Researcher: The surface this antibody Fv covers is a loop bearing glutamine, arginine and tyrosine, bordered by helices and a strand, on the PTS system cellobiose-specific IIB component from Erysipelotrichales.

The target is: MNILLVCACGASTSILVEAMKNALTESEADWFIEAKSIQEVKESVGKYDVILMAPQIRYQRKMLEEIAAPYDIRVLDIDSVAYGTCNGEKILNSVRSL

The starting Fv is: VH: EVQLVESGAEVKKPGSSVKVSCKASGYTFTDYEMHWVRQAPGQGLEWMGGIDPDRDKAYYAQKFQGRVTITADESTSTAYMELSSLRSEDTAVYYCARLTFSDDPDEDVWGQGTTVTVSS VL: QSALTQPASVSGSLGQSVTISCTGTSSDIGGGAKVSWYQQHPGKAPNLMIYENKRPSGVSNRFSGSKSGNTASLTISGLQAEDEADYYCSSVTIEGEIVFGGGTKLTVL

Co-folded model of the target and the binder:
């Protein structure tokens, strides 16, 4: 599973990515998680299986969905409470339930 | 021309509810979120919440969670904001606004404002 | 409740320049959150003047926006009488909520 988090990409983003990595199970050990800004994602979205949209990016949801559509990639909202509290487990559950 | 037209002024008693409408025209209603911002007399702007009419998904400011309900009717291109359990401090002008936070600053549009007065 | 701090008032003389500050934190403005500036004349709805450094059509190039560290700034050059208004900054929190600064009254002397 290749997971892309799209965000404004400040310092708090790397903490969340690490919290998500730390919440991976042994069966998920080969999952790949990284974060990019909206500008970065326009260039290489095809390698991901799912996009997770940070709450502050939702105003650009339509553009993300248009970028993702040719590759049949799902765009999911991150729960705003989980994002604000760096709850990596809760965020991964949205991916696990696909 | 993009326009947002709000319903008329309201006078309400404490403990009641008010429902303000915002009719949109000149654009595809489901392409943009609609937001509600209020301003008490002599005070600043305060975001209450918004709605994504494409997904019928509302977002609420923490302060108003449980008292505000925001809905949209795609068939009439109209958004609604209902505020319950009114108090005198809810006296304000209530604006609907298409706020995009996008690289195209011409996309922001505001309604004319609805005055809600709460008095006993 | 404002998470964005603005001075309560600023003043300037006709033809001068003024700058209105909007200070957030490393979690919002300092973390790259985008900033809008609104002008509001008495009895009127707010009007967007600047999104980051971009102006809507019809807004004079006397208005400019910038950011540095945790602070966004609106600069108005060549002050005119009609610039006398209230000015609000706005941004989106990490949780996706829209916030406004407390507002700044600009008086043109």
């Amino acid at each position: 599973m290749n997971i892309l988090l799209v965000c404004a990409c400040g310092a708090s983003t790397s903490i969340l990515v690490e919290a998500m990595k730390n919440a991976l199970t042994e069966s998920e050990a080969d999952w790949f998680i990284e974060a990019k800004s909206i500008q970065e994602v326009k260039e290489s979205v095809g390698k991901y299986d799912v996009i997770l949209m940070a709450p502050q990016i939702r105003y650009q949801r339509k553009m993300l969905e248009e970028i993702a559509a040719p590759y049949d990639i799902r765009v999911l909202d991150i729960d705003s409470v989980a994002y604000g509290t760096c709850n990596g487990e809760k965020i991964l559950n949205s991916v696990r339930s696909l | 021309e993009v326009q947002l037209v709000e319903s008329g002024a309201e006078v309400k008693k404490p403990g009641s509810s008010v429902k303000v409408s915002c009719k949109a025209s000149g654009y595809t209603f489901t392409d943009y979120e609609m937001h509600w911002v209020r301003q008490a007399p002599g005070q600043g702007l305060e975001w209450m919440g918004g709605i994504d009419p494409d997904r019928d998904k509302a977002y609420y400011a923490q302060k108003f969670q449980g008292r505000v309900t925001i809905t949209a009717d795609e068939s009439t291109s109209t958004a609604y904001m209902e505020l319950s359990s009114l108090r005198s401090e809810d006296t304000a002008v209530y604006y609907c606004a298409r706020l995009t936070f996008s690289d195209d600053p011409d996309e922001d549009v505001w309604g004319q404002g609805t005055t809600v007065t709460v008095s006993s | 409740q404002s998470a964005l701090t603005q001075p309560a008032s600023v003043s300037g003389s006709l033809g001068q320049s003024v700058t209105i500050s909007c200070t957030g934190t490393s979690s919002d403005i300092g973390g790259g959150a985008k900033v809008s500036w609104y002008q509001q004349h008495p009895g009127k709805a707010p009007n967007l003047m600047i999104y980051e450094n971009k102006r809507p059509s019809g807004v004079s190039n006397r208005f400019s926006g910038s950011k540095s560290g945790n602070t966004a700034s609106l600069t108005i050059s060549g002050l005119q009488a009609e610039d006398e208004a209230d000015y609000y900054c706005s941004s989106v929190t990490i949780e996706g909520e829209i916030v406004f600064g407390g507002g700044t009254k600009l008086t043109v002397l």

How do they meet?

Modeller: All structures and outcomes here are computed predictions, and real binding may differ. Numbering runs sequentially along each chain; binder residues are marked VH or VL, and unmarked ones are the target's. CDR-L3 and CDR-H1 gather around the loop's Gln56, Arg58 and Tyr59, while CDR-H2 reaches Arg58, helical Arg61 and the strand's Asp77. Each round is compared with the parent, the best design so far.

Researcher: What happens with VL p.Val92Phe and VL p.Gly96Trp together in CDR-L3?

Modeller: The pair is predicted to bind far worse and is dropped. In the parent, VL Val92 rests against Gln56 and Tyr59, and the VL Gly96 backbone hydrogen-bonds to Arg58 and Tyr59. Neither new ring can be placed reliably. Crowding is plausible, but neither swap can be blamed alone.

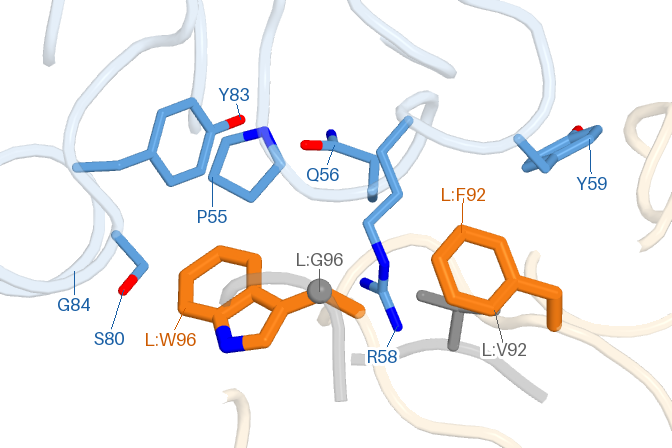
VL p.Gly96Trp and VL p.Val92Phe near target Gln56, Arg58 and Tyr59, with old side chains gray, new ones orange and target residues blue. Only one of the repeated predictions is pictured each time, with dashes for its possible hydrogen bonds; the text follows the consensus of the predictions, so the two can differ.

Researcher: And VL p.Gly96Glu alone?

Modeller: It too is predicted to bind far worse, so glycine stays. The glutamate's position is uncertain. Despite the positive Arg58 nearby, a long acidic chain probably fits poorly where the backbone approaches the target so closely.

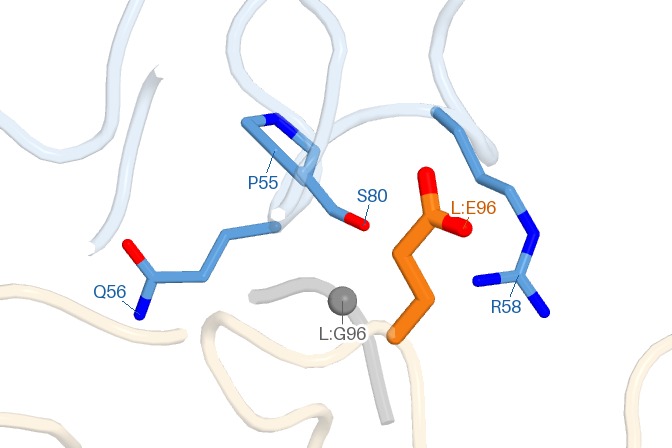
VL p.Gly96Glu beside target Pro55, Gln56 and Arg58.

Researcher: What about VL p.Gly96Ala?

Modeller: Predicted binding is about the same, and the parent stands. Alanine touches Pro55 and keeps the backbone bond to Tyr59, but not to Arg58. Elsewhere, VH Asp31 gains a salt bridge to Lys62 as VH Asp54 loses its own to Arg61. A methyl group seems to fit.

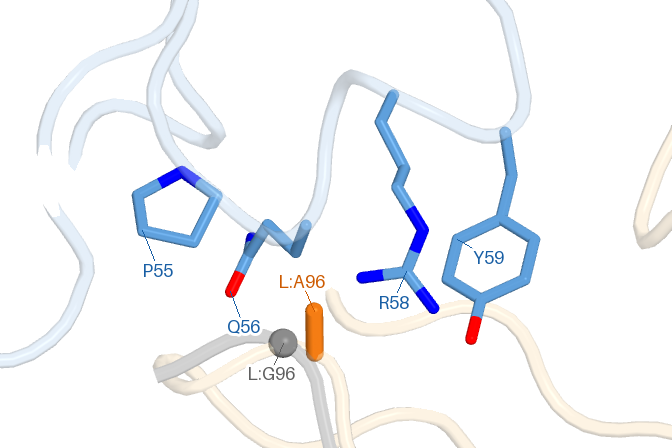
VL p.Gly96Ala with target Pro55, Arg58 and Tyr59.

Researcher: How does VL p.Gly31Ala fare in CDR-L1?

Modeller: It leaves predicted binding essentially unchanged and is not kept. Glycine grazes Gly10, and alanine only brushes Ala8 and Gly10, so the methyl apparently buries little against this second target loop.

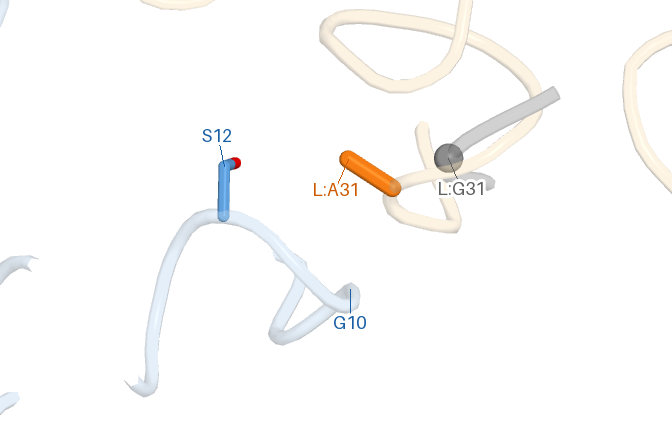
VL p.Gly31Ala near target Gly10 and Ser12.

Researcher: What does VH p.Arg55Tyr do in CDR-H2?

Modeller: That variant is predicted to bind worse, so arginine remains. VH Arg55 lies against Arg61, despite their like charges, and forms a salt bridge with Asp77. Tyrosine has no dependable placement. Losing the bridge may cost more than relieving the repulsion gains.

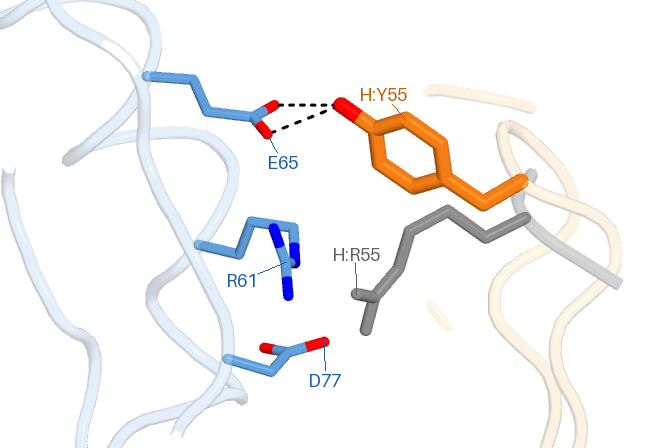
VH p.Arg55Tyr with target Arg61, Glu65 and Asp77.

Researcher: And VH p.Phe101Gln in CDR-H3 with VL p.Ala33Gly in CDR-L1?

Modeller: Together they are predicted to bind better, and both enter the parent. VH Phe101 hardly reaches Gln60, whereas glutamine lies against Tyr59, hydrogen-bonds to that residue's backbone, and bonds to Gln60 through its own. VL Ala33 has no steady contact; glycine skims Ala8 and Gln56. VL Gly31 gains a backbone bond to Gly10 and VH Asp31 a bridge to Lys62, though some other contacts with Tyr59 go. Glutamine's amide may suit the exposed backbone, and glycine may allow a closer approach, but their effects cannot be separated.

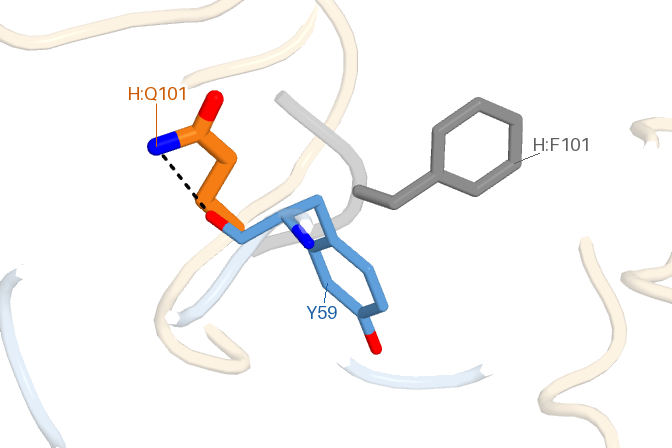
VH p.Phe101Gln beside target Tyr59.

Researcher: What comes of VL p.Gly96Ser on this parent?

Modeller: Serine is predicted to bind far worse and is discarded. Glycine's backbone bonds to Arg58 here, while serine cannot be positioned with confidence. Alanine is tolerated in the earlier parent, so the hydroxyl or the changed surroundings may matter; the contacts don't settle it.

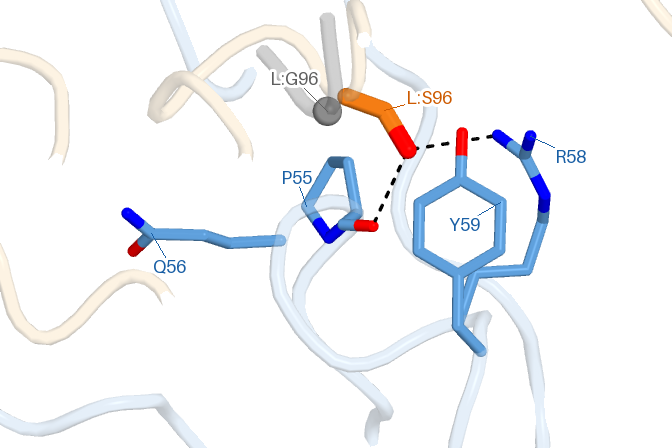
VL p.Gly96Ser near target Gln56, Arg58 and Tyr59.

Researcher: How about VL p.Ile94Asp, also in CDR-L3?

Modeller: It is predicted to bind about as well, and isoleucine stays. Either side chain leans on helical Tyr83, although with aspartate VL Val92 loses a backbone bond to Gln56. This contact seems not to require a hydrophobic residue.

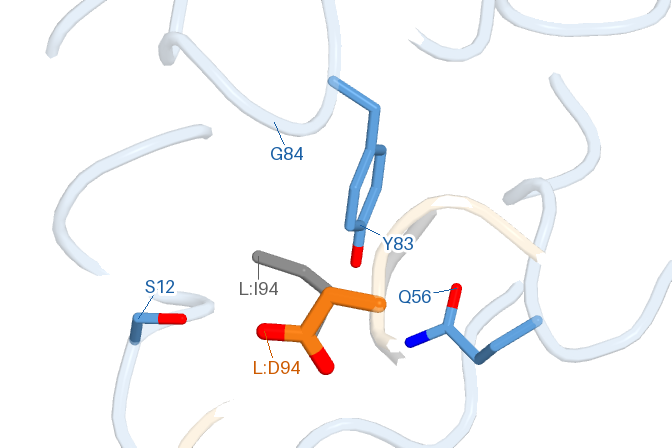
VL p.Ile94Asp with target Gln56, Tyr83 and Gly84.

Researcher: And VL p.Val92Thr?

Modeller: With threonine the Fv is predicted to bind better, making it the parent. Both residues sit against Gln56 and bond to it through the backbone, and VL Tyr51 loses a hydrogen bond to Tyr59, so the contacts don't explain the gain. Possibly a hydroxyl on a valine-sized side chain suits these polar surroundings.

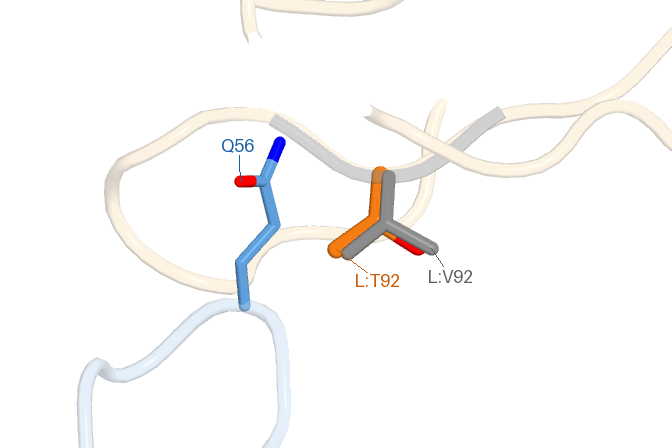
VL p.Val92Thr beside target Gln56.

Researcher: What follows from VH p.Glu33Trp in CDR-H1?

Modeller: Better binding is predicted, and the swap is carried forward. In this parent, glutamate only rests on Tyr59, without its starting salt bridge to Arg58. Tryptophan covers both, plausibly because a broad ring suits aromatic and positively charged neighbours. VH His35 and the VL Gly96 backbone regain Tyr59, and the VL Asp28 backbone bonds to Gln56. Salt bridges from VH Asp52 and VH Asp54 to Arg61, and from VH Lys57 to Asp77, are lost.

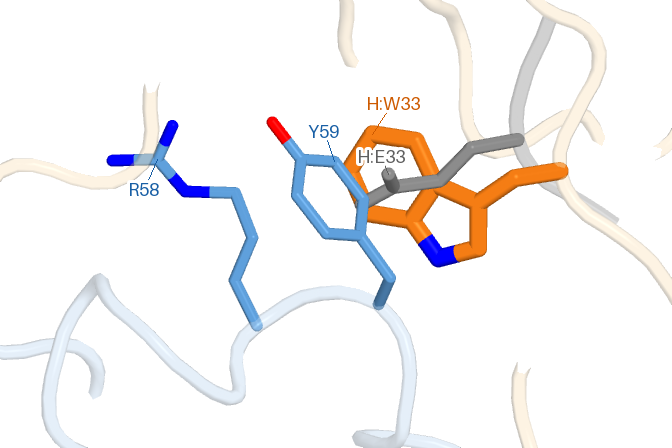
VH p.Glu33Trp with target Arg58 and Tyr59.

Researcher: What about VH p.Trp33Met with VL p.Gly33Phe?

Modeller: This combination is predicted to bind far worse, so neither is kept. Methionine still contacts Arg58 and Tyr59, and phenylalanine presses on Ala8 and Gln56, where glycine only grazes Gln56. The bridges to Arg61 return, but VH His35 leaves Tyr59 and CDR-L1 loses its backbone bonds to Gln56 and Gly10. Phenylalanine may wedge that loop away, though losing tryptophan could also contribute.

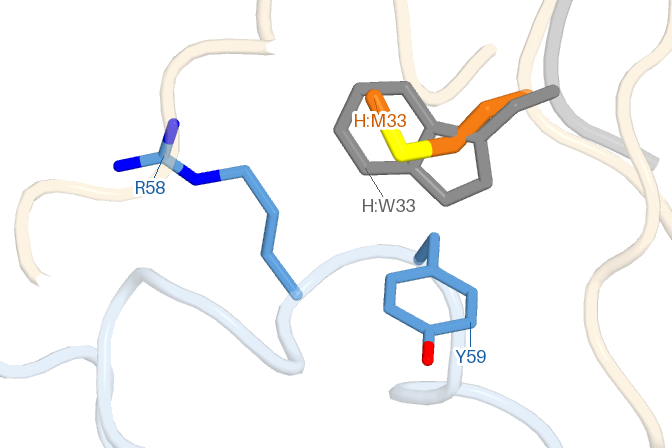
VH p.Trp33Met beside target Arg58 and Tyr59.

Researcher: How does VH p.His35Val in CDR-H1 compare?

Modeller: It is predicted to bind worse, and histidine stays. The histidine ring meets Tyr59, while valine makes no lasting target contact, probably because it is too short.

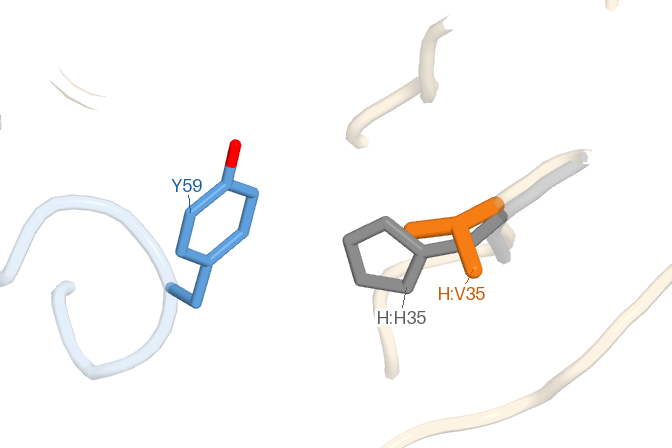
VH p.His35Val near target Tyr59.

Researcher: And VH p.Asp103Thr in CDR-H3?

Modeller: No real change in binding is predicted, so the parent holds. Aspartate just brushes Gln39 and Gln60, and threonine has no steady contact. VH Gln101 loses its backbone bond to Gln60 at little apparent cost. The swapped position looks peripheral.

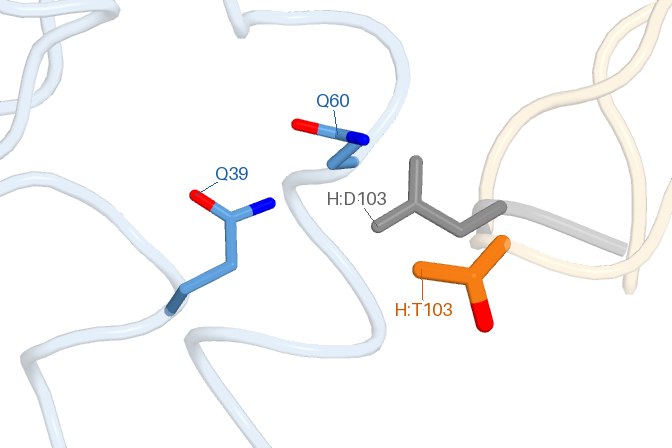
VH p.Asp103Thr with target Gln39 and Gln60.

Researcher: What does VH p.Asp31Trp do in CDR-H1?

Modeller: The prediction is worse binding, so aspartate is retained. It forms a salt bridge with helical Lys62, which tryptophan scarcely reaches. Complementary charge seems more useful here than bulk.

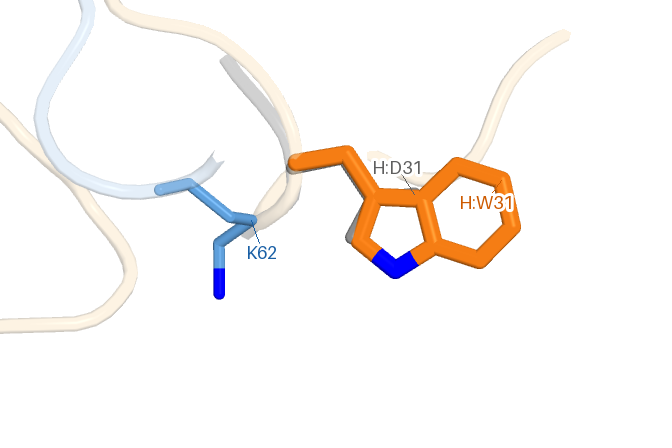
VH p.Asp31Trp beside target Lys62.

Researcher: And VH p.Tyr59Asp in CDR-H2?

Modeller: That design is predicted to bind far worse and is set aside. VH Tyr59 lies against Arg58; aspartate keeps contact and even adds a salt bridge. The ring may offer arginine a broad face that a small carboxylate, costly to strip of water, cannot replace.

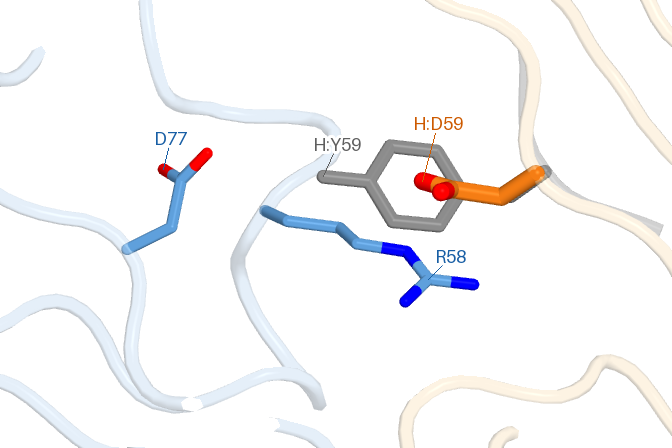
VH p.Tyr59Asp with target Arg58 and Asp77.

Researcher: Which variant ranks highest overall?

Modeller: The one carrying VH p.Glu33Trp, VH p.Phe101Gln, VL p.Ala33Gly and VL p.Val92Thr. It is predicted to bind far better than the start, with moderate confidence in its modelled interface.

Its sequence is: VH: EVQLVESGAEVKKPGSSVKVSCKASGYTFTDYWMHWVRQAPGQGLEWMGGIDPDRDKAYYAQKFQGRVTITADESTSTAYMELSSLRSEDTAVYYCARLTQSDDPDEDVWGQGTTVTVSS VL: QSALTQPASVSGSLGQSVTISCTGTSSDIGGGGKVSWYQQHPGKAPNLMIYENKRPSGVSNRFSGSKSGNTASLTISGLQAEDEADYYCSSTTIEGEIVFGGGTKLTVL

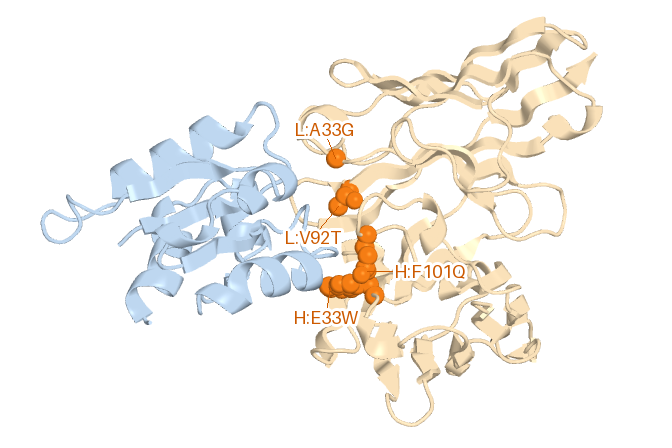
The whole final complex, with the target pale blue, the binder pale orange and side chains that differ from the start as orange spheres.

Researcher: So what does this target want from a binder?

Modeller: The predictions favor rings around Arg58 and Tyr59, supplied by VH Trp33, VH His35 and VH Tyr59. Beside Gln56 they favor small, polar VL Thr92, and they prefer VH Gln101 with VL Gly33, judged only as a pair. Charge appears useful at the edges, where VH Asp31 meets Lys62 and VH Arg55 meets Asp77.

The light chain relies heavily on backbone hydrogen bonds, so the predictions favor keeping VL Gly96, with alanine the only tolerated alternative among those tried. They argue against glutamate or serine there, against shortening VH His35, and, less certainly, against bulky rings at VL positions 33, 92 and 96. They also warn against trading the aromatic contact with Arg58 for a salt bridge.